The target was a DUF4911 domain-containing protein from Desulfobacterales: MSTRKSYYRINRNQICFVRFILEAYEGIALMRTINAKKGIIEIMTAPGCENDVDEILHSLSQSIKMIPINGEQYNDE

The starting binder was a 122-residue nanobody (VHH): QVQLQESGGGLVQAGGSLRLSCAASGRGLRIYVMGWFRQAPGKEREFVAAVSWSDGSTYNADSVKGRFTISRDNAKNTVSLQMNSLKPEDTAVYYCAAFATTRGSPRPSLYWGQGTQVTVSS

Co-folded model of the target and the binder:
Amino acid sequence: MSTRKSYYRINRNQICFVRFILEAYEGIALMRTINAKKGIIEIMTAPGCENDVDEILHSLSQSIKMIPINGEQYNDE
Amino acid sequence: QVQLQESGGGLVQAGGSLRLSCAASGRGLRIYVMGWFRQAPGKEREFVAAVSWSDGSTYNADSVKGRFTISRDNAKNTVSLQMNSLKPEDTAVYYCAAFATTRGSPRPSLYWGQGTQVTVSS
């Protein structure tokens, strides 16, 4: 099983809030800021944590505009 | 279920101060983050400030940086927002938010209070 990478465009002023949320659940995901000006983030989900992370992101999307984007061009692994 | 009770809203003149409070409750409540959002008429709800329950670190939106201070009281499961140098642009309904789990709802979710009105007159 491998780390899942997903990409979102969000309001740049909310990057730190999303990071705070993800860091509160030690070990399930890491967030990398791809482009701070455009609000592009990468979320690296630990294997086996996909459902938990998806529920967190779904819950956040009710309050924070989180636009899923194709991140193939940002994948440097 | 998580219940969030806001207090401290009201009418204030420009340049004035208000302090909002929000108490969270729920059986087996575990808070990860608490914070504040606001919504002015005709606008989308926007983030204001948040505090981490693990280490107390905070983040403020650029629009309120230097004027608003978020703080927590872990023992009372309470978050507060000290709002100084208020401007008419700060007029909005302020919503407490908590990212938390409970015994009956172990999957973390973002919970909302009912909101408290803050009105800043010029």
């Amino acid at each position: 099983m491998s780390t899942r990478k997903s990409y979102y465009r969000i309001n740049r002023n909310q990057i730190c809030f999303v990071r705070f949320i993800l860091e509160a659940y030690e070990g399930i995901a890491l967030m990398r800021t791809i482009n701070a000006k455009k609000g592009i983030i990468e979320i690296m989900t630990a294997p086996g944590c996909e459902n938990d992370v998806d529920e967190i992101l779904h819950s956040l999307s009710q309050s924070i505009k989180m636009i899923p984007i194709n991140g193939e061009q940002y994948n440097d692994e | 279920q998580v219940q969030l009770q806001e207090s401290g809203g009201g009418l204030v003149q420009a340049g004035g101060s208000l302090r909002l409070s929000c108490a969270a409750s729920g059986r087996g409540l575990r808070i990860y983050v608490m914070g504040w959002f606001r919504q002015a008429p005709g606008k989308e709800r926007e983030f204001v400030a948040a505090v981490s329950w693990s280490d107390g670190s905070t983040y403020n939106a650029d629009s309120v940086k230097g004027r608003f201070t978020i703080s927590r009281d872990n023992a009372k499961n309470t978050v507060s927002l000290q709002m100084n140098s208020l401007k008419p642009e700060d007029t909005a309904v302020y919503y407490c938010a908590a990212f938390a789990t409970t015994r009956g709802s172990p999957r973390p979710s973002l919970y909302w209070g009912q909101g408290t009105q803050v009105t800043v007159s010029s």

The site was largely helical. On one side, the target's F17, F20 and I21 formed a hydrophobic patch that met the nanobody's V33, F37, F47, A50, Y59 and F99. The target's A24 and Y25 lay under CDR1, while a stretch running from D52 to S63 faced CDR3.

Every structure and binding outcome here comes from computational prediction, with nothing measured. Residues are numbered sequentially along each chain, without an antibody numbering scheme. Substitutions are always in the nanobody, and each variant was compared with the parent sequence, the best design up to that point.

## Variant 1: S57N/F99L

S57 in CDR2 grazed the target's F20, and F99 in CDR3 packed against its I21, Y25 and I56. With S57N/F99L present, the predicted hold on the target stayed about the same. N57 still only grazed F20, and the smaller L99 kept I21 but lost Y25 and I56. The nanobody's L110 picked up the target's L60, perhaps compensating. Neither substitution was kept.

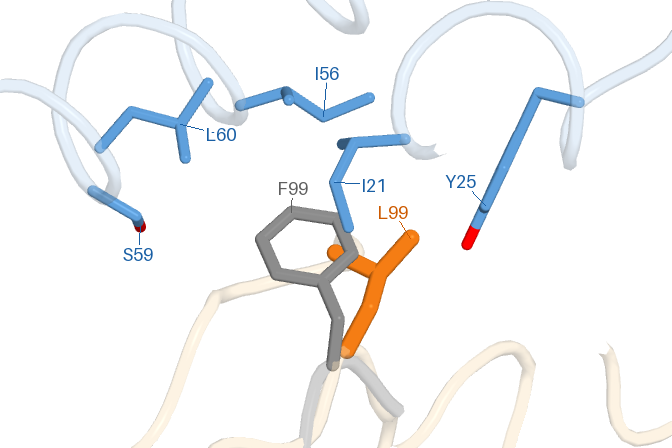
F99L near the target's I21, Y25 and I56, with the old side chain gray, the new one orange and target residues blue. These views use one predicted model apiece and draw its polar contacts as dashes; only those that persist from model to model count as bonds in the text.

## Variant 2: Y59F/R107E

Y59 in CDR2 rested on the target's C16 and F20, while R107 in CDR3 formed a salt bridge with its E55. Predicted engagement after Y59F/R107E was comparable to the parent's. F59 retained only C16, and E107 put a negative charge beside E55. That this was tolerated suggested the salt bridge had been contributing little. The parent stayed.

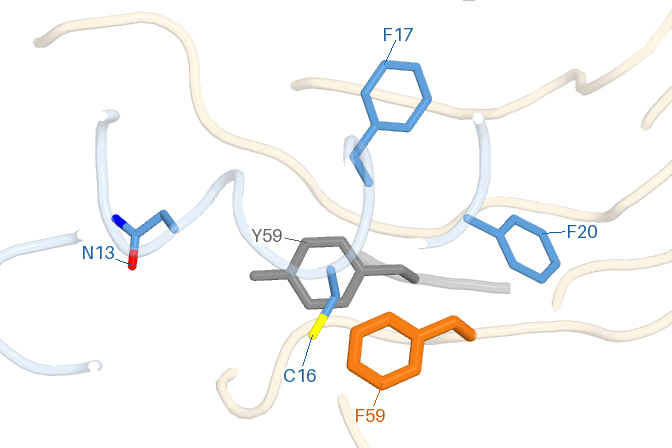
Y59F beside the target's C16, F17 and F20.

## Variant 3: V33S

V33 in CDR1 sat against the target's F20 and I21. The nanobody carrying V33S was predicted to underperform the parent. No reliable binding pose emerged, plausibly because a small, polar serine could not cover that greasy patch. Valine stayed.

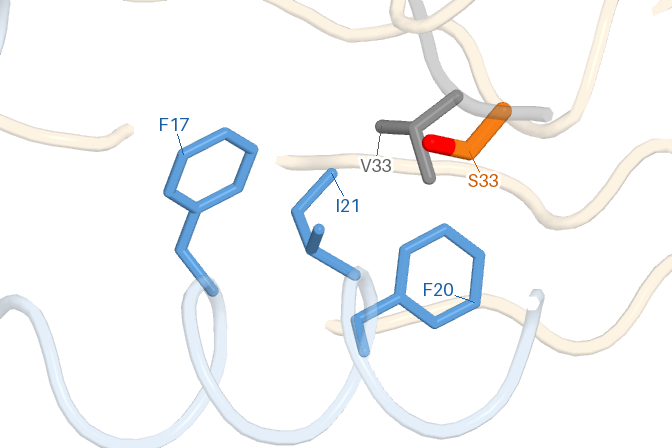
V33S with the target's F17, F20 and I21.

## Variant 4: S52N/R103E

Neither S52 in CDR2 nor R103 in CDR3 touched the target consistently. The S52N/R103E variant was modelled to bind about as tightly as the parent. N52 reached the target's F20 and E103 remained out of contact, while a salt bridge from the nanobody's E44 to the target's K65 disappeared. These changes may have been too peripheral to matter, and were not kept.

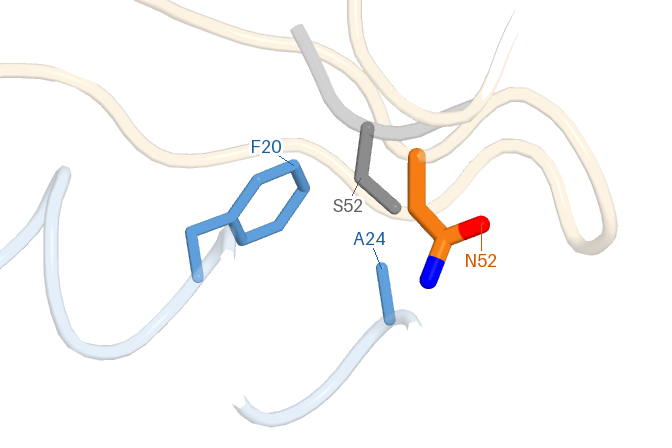
S52N near the target's F20 and A24.

## Variant 5: V33W/Y59S

V33 contacted the target's F20 and I21, and Y59 its C16 and F20. In predicted binding, V33W/Y59S was impaired, and the nanobody found no dependable pose. Tryptophan may have crowded the patch, or serine may have left it uncovered; the pair could not separate these explanations. Both were dropped.

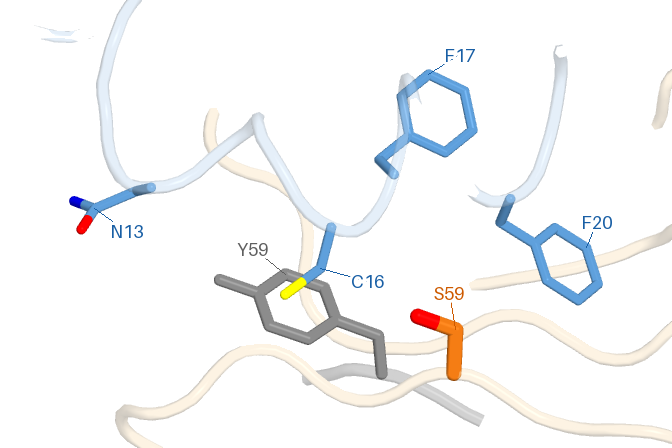
Y59S alongside the target's C16, F17 and F20.

## Variant 6: P108L

P108 in CDR3 leaned on the target's Y25. P108L left the computed hold much as it was. Leucine reached I56 as well as Y25, but the nanobody's Y32 lost the target's A24, so gains and losses may have cancelled. Proline stayed.

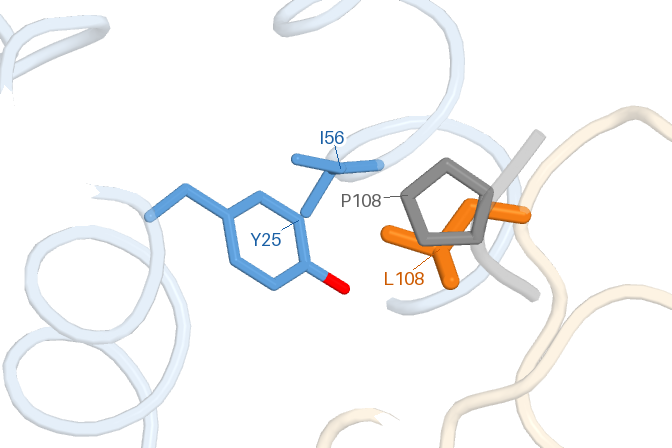
P108L next to the target's Y25 and I56.

## Variant 7: Y32Q/F99L

Y32 in CDR1 covered the target's A24 and Y25, and F99 met its I21, Y25 and I56. With Y32Q/F99L in place, the predicted grip held steady. Q32 merely brushed A24, while L99 kept I21 and Y25. Neither aromatic ring seemed essential in this parent, but the pair was not adopted.

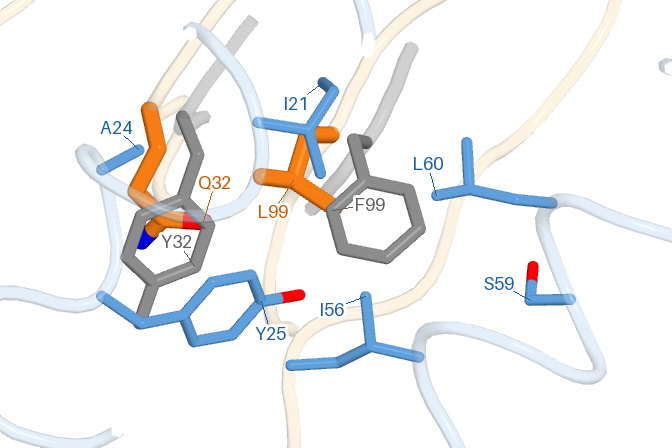
Y32Q and F99L among the target's I21, A24, Y25 and I56.

## Variant 8: S57V/S109T

S57 lightly touched the target's F20, as S109 in CDR3 did its S59. S57V/S109T had little effect on predicted engagement. V57 packed against F20 and T109 remained marginal. New backbone hydrogen bonds appeared elsewhere, while Y32 again lost the target's A24, so the extra contacts brought no evident gain. The parent was unchanged.

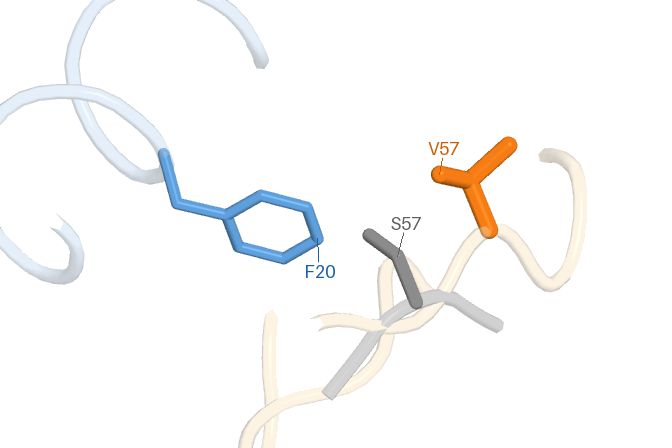
S57V beside the target's F20.

## Variant 9: R107I

R107 lay against the target's E55, pairing with its charge. The nanobody carrying R107I was predicted to outperform the parent by a wide margin. Isoleucine packed against D52, E55 and I56, and the nanobody's P108 and L110 gained contacts with the target's I56 and L60.

Despite the nearby acids, this spot apparently rewarded nonpolar packing. An exposed salt bridge competes with water, whereas a compact, branched side chain can nestle against a helix. That would also explain why swapping one charge for another in variant 2 had changed little. R107I entered the parent sequence.

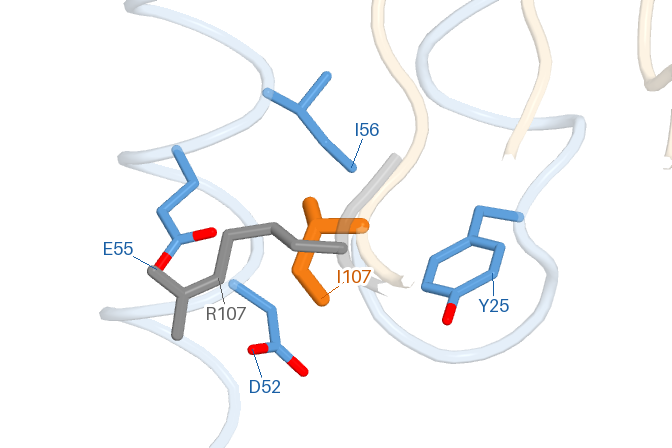
R107I with the target's Y25, D52, E55 and I56.

## Variant 10: F99L/P106Y

In the new parent, F99 contacted the target's I21 and I56, and P106 in CDR3 skimmed its Y25. The F99L/P106Y variant was modelled to bind far less tightly, with no trustworthy pose. F99L had been tolerated before, which cast suspicion on losing a loop-stiffening proline, although F99 might have mattered more once I107 was present. Neither was kept.

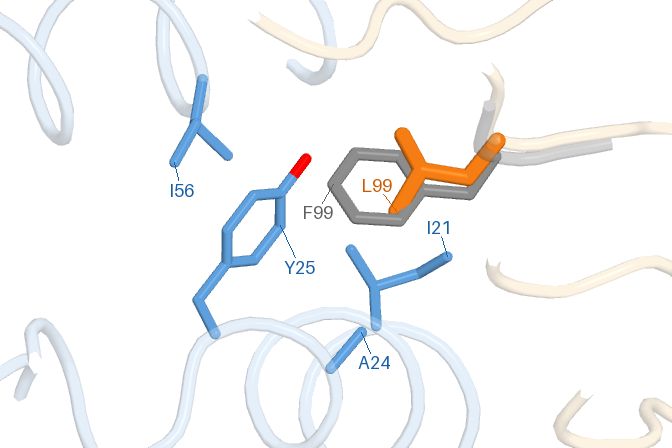
F99L near the target's I21, A24, Y25 and I56.

## Variant 11: F99V

F99 spanned the target's I21 and I56. Predicted binding with F99V was severely impaired. Valine touched F20, I21 and A24 but not I56, and the pose shifted, pulling the nanobody's F47 and A50 off the target's F17. Valine was probably too short to fill a space that phenylalanine, and earlier leucine, had occupied adequately. F99 stayed.

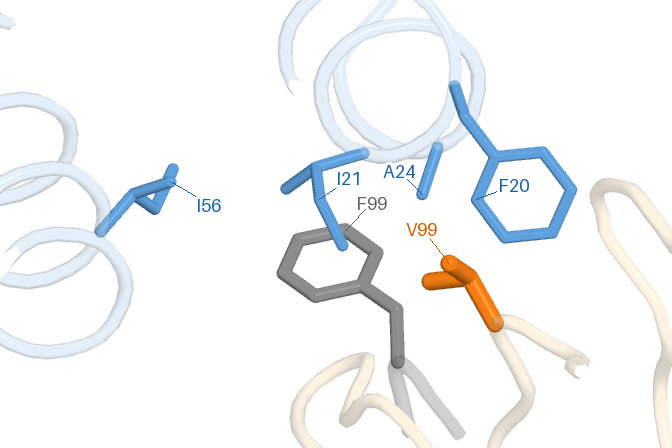
F99V with the target's F20, I21, A24 and I56.

## Variant 12: S52A/S109T

S52 and S109 made glancing contact with the target's F20 and S59, respectively. S52A/S109T left the computed hold looser. A52 packed on F20 and T109 hydrogen-bonded to S59, but I107 lost the target's D52 and I56, and A50 lost its F17. The local gains seemingly cost more valuable packing, and the pair was dropped.

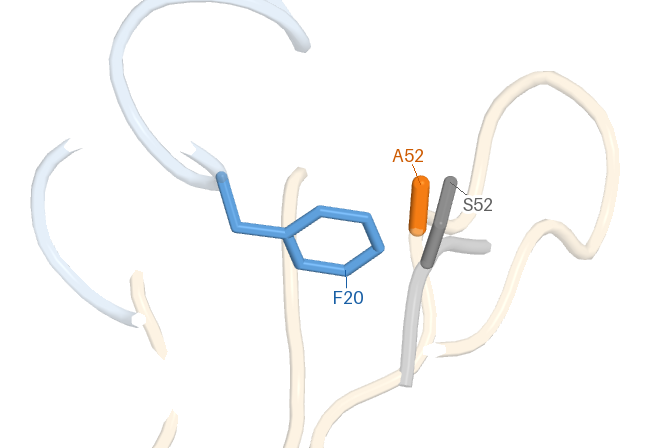
S52A beside the target's F20.

## Variant 13: Y32W

Y32 rested on the target's A24 and Y25. Once Y32W was present, the predicted grip loosened greatly. Tryptophan touched the same residues, and the nanobody's P108 lost the target's I56, hardly enough to explain the drop. Since the smaller glutamine had been tolerated earlier, excess bulk was a possible cause. Tyrosine stayed.

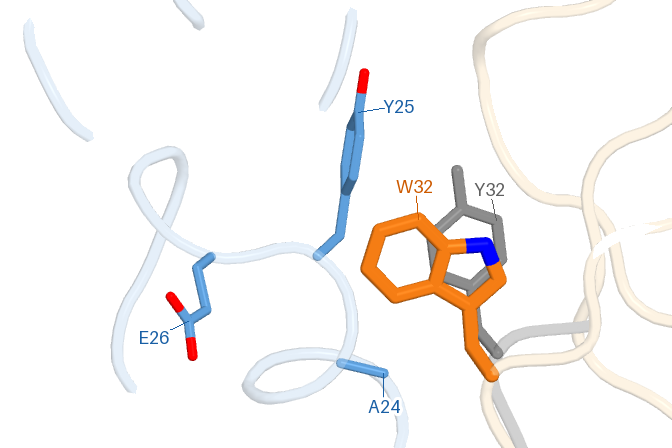
Y32W near the target's A24, Y25 and E26.

## Variant 14: S57N/S109R

S57 and S109 just brushed the target's F20 and S59, respectively. S57N/S109R reduced predicted engagement. N57 remained marginal, while R109 packed against S59. The contacts offered no clear explanation, though S57N's earlier tolerance pointed tentatively to the long, charged arginine. Neither was carried forward.

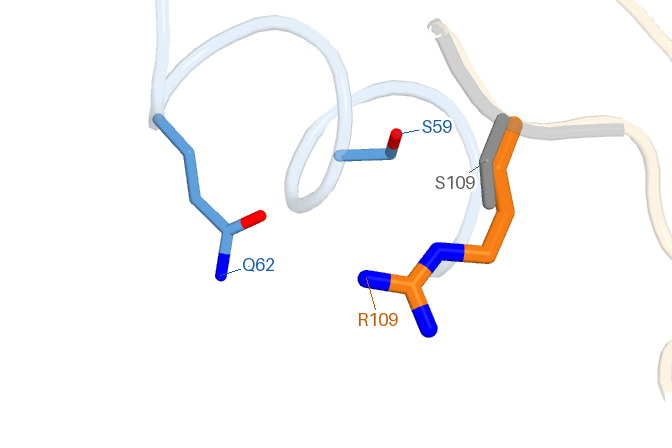
S109R next to the target's S59 and Q62.

## Variant 15: P108M

P108 now touched the target's Y25 and I56. The nanobody carrying P108M was predicted to fall far short of the parent. Methionine kept both contacts, but neighboring I107 lost the target's D52 and I56. Proline may have been holding I107 in position, a role that would not have existed when P108L was tolerated beside arginine. P108 stayed.

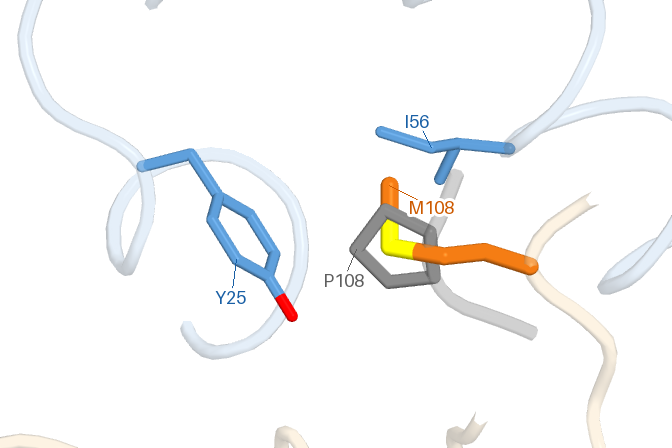
P108M against the target's Y25 and I56.

## Variant 16: A50V/S54N

In CDR2, A50 sat on the target's F17 and F20, while S54 made no consistent contact. The A50V/S54N variant was modelled to bind more tightly than the parent. V50 met the same rings with more hydrophobic surface, and N54 hydrogen-bonded to the backbone of the target's A24. Either or both could have helped, and both joined the parent sequence.

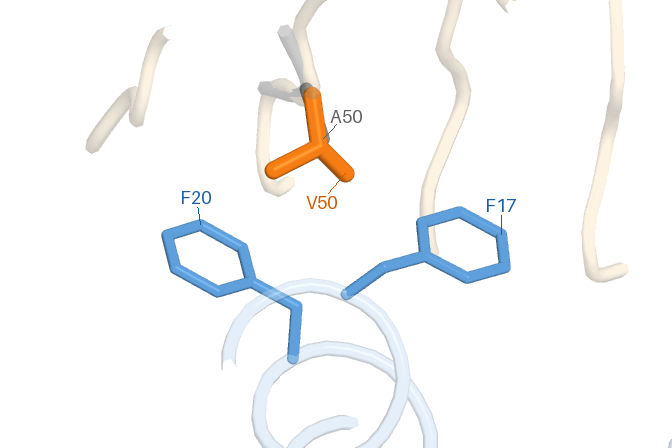
A50V against the target's F17 and F20.

## Variant 17: L29I/V51K

L29 in CDR1 had no steady contact, and V51 in CDR2 only skirted the target's F20. Predicted binding with L29I/V51K was improved. Neither new residue engaged the target any further, but S57 now packed against the target's F20 and I107 reached its Y25. The benefit may have been indirect, through loop positioning, and could not be assigned to either substitution. Both were kept.

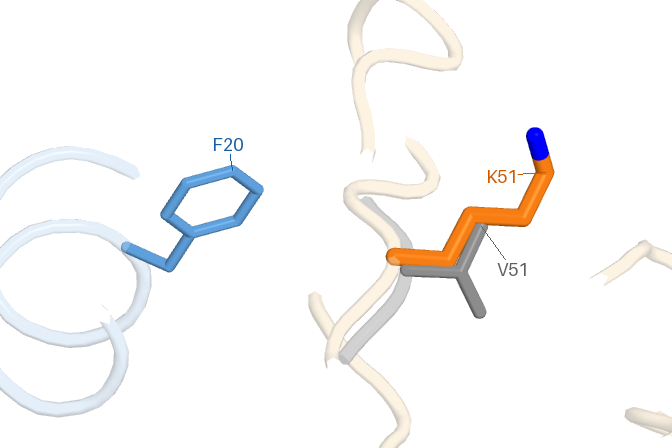
V51K near the target's F20.

## What this target wants

The best design carried L29I/A50V/V51K/S54N/R107I and was predicted to bind far better than the start, with a confidently modelled interface.

Its sequence was: QVQLQESGGGLVQAGGSLRLSCAASGRGIRIYVMGWFRQAPGKEREFVAVKSWNDGSTYNADSVKGRFTISRDNAKNTVSLQMNSLKPEDTAVYYCAAFATTRGSPIPSLYWGQGTQVTVSS

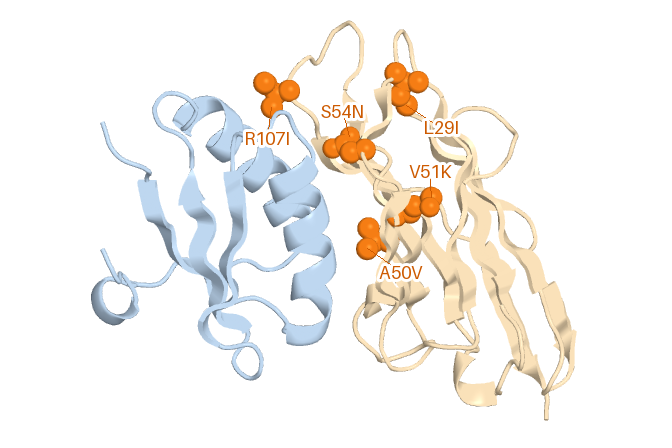
The final complex, with the target pale blue, the nanobody pale orange and the side chains that differ from the start as orange spheres.

The predictions favored hydrophobic coverage of the target's F17, F20 and I21. The nanobody supplied it with valines at 33 and 50, the framework's F37 and F47, and Y59. Position 99 suited a large nonpolar side chain, with phenylalanine bridging I21 and I56.

The clearest gain came from a branched hydrophobe at 107, packed against the target's D52, E55 and I56, with P108 beside it and L110 reaching L60. Around the rim, the favored design had Y32 over the target's A24 and Y25, N54 bonding to the A24 backbone, and W112 bonding to S63.

The predictions argued against serine at 33, valine at 99, tryptophan at 32 and, once I107 was present, methionine at 108. They also disfavored the pairs containing V33W, P106Y or S109R. Added contacts alone were a poor guide, especially when they came at the expense of packing around I107.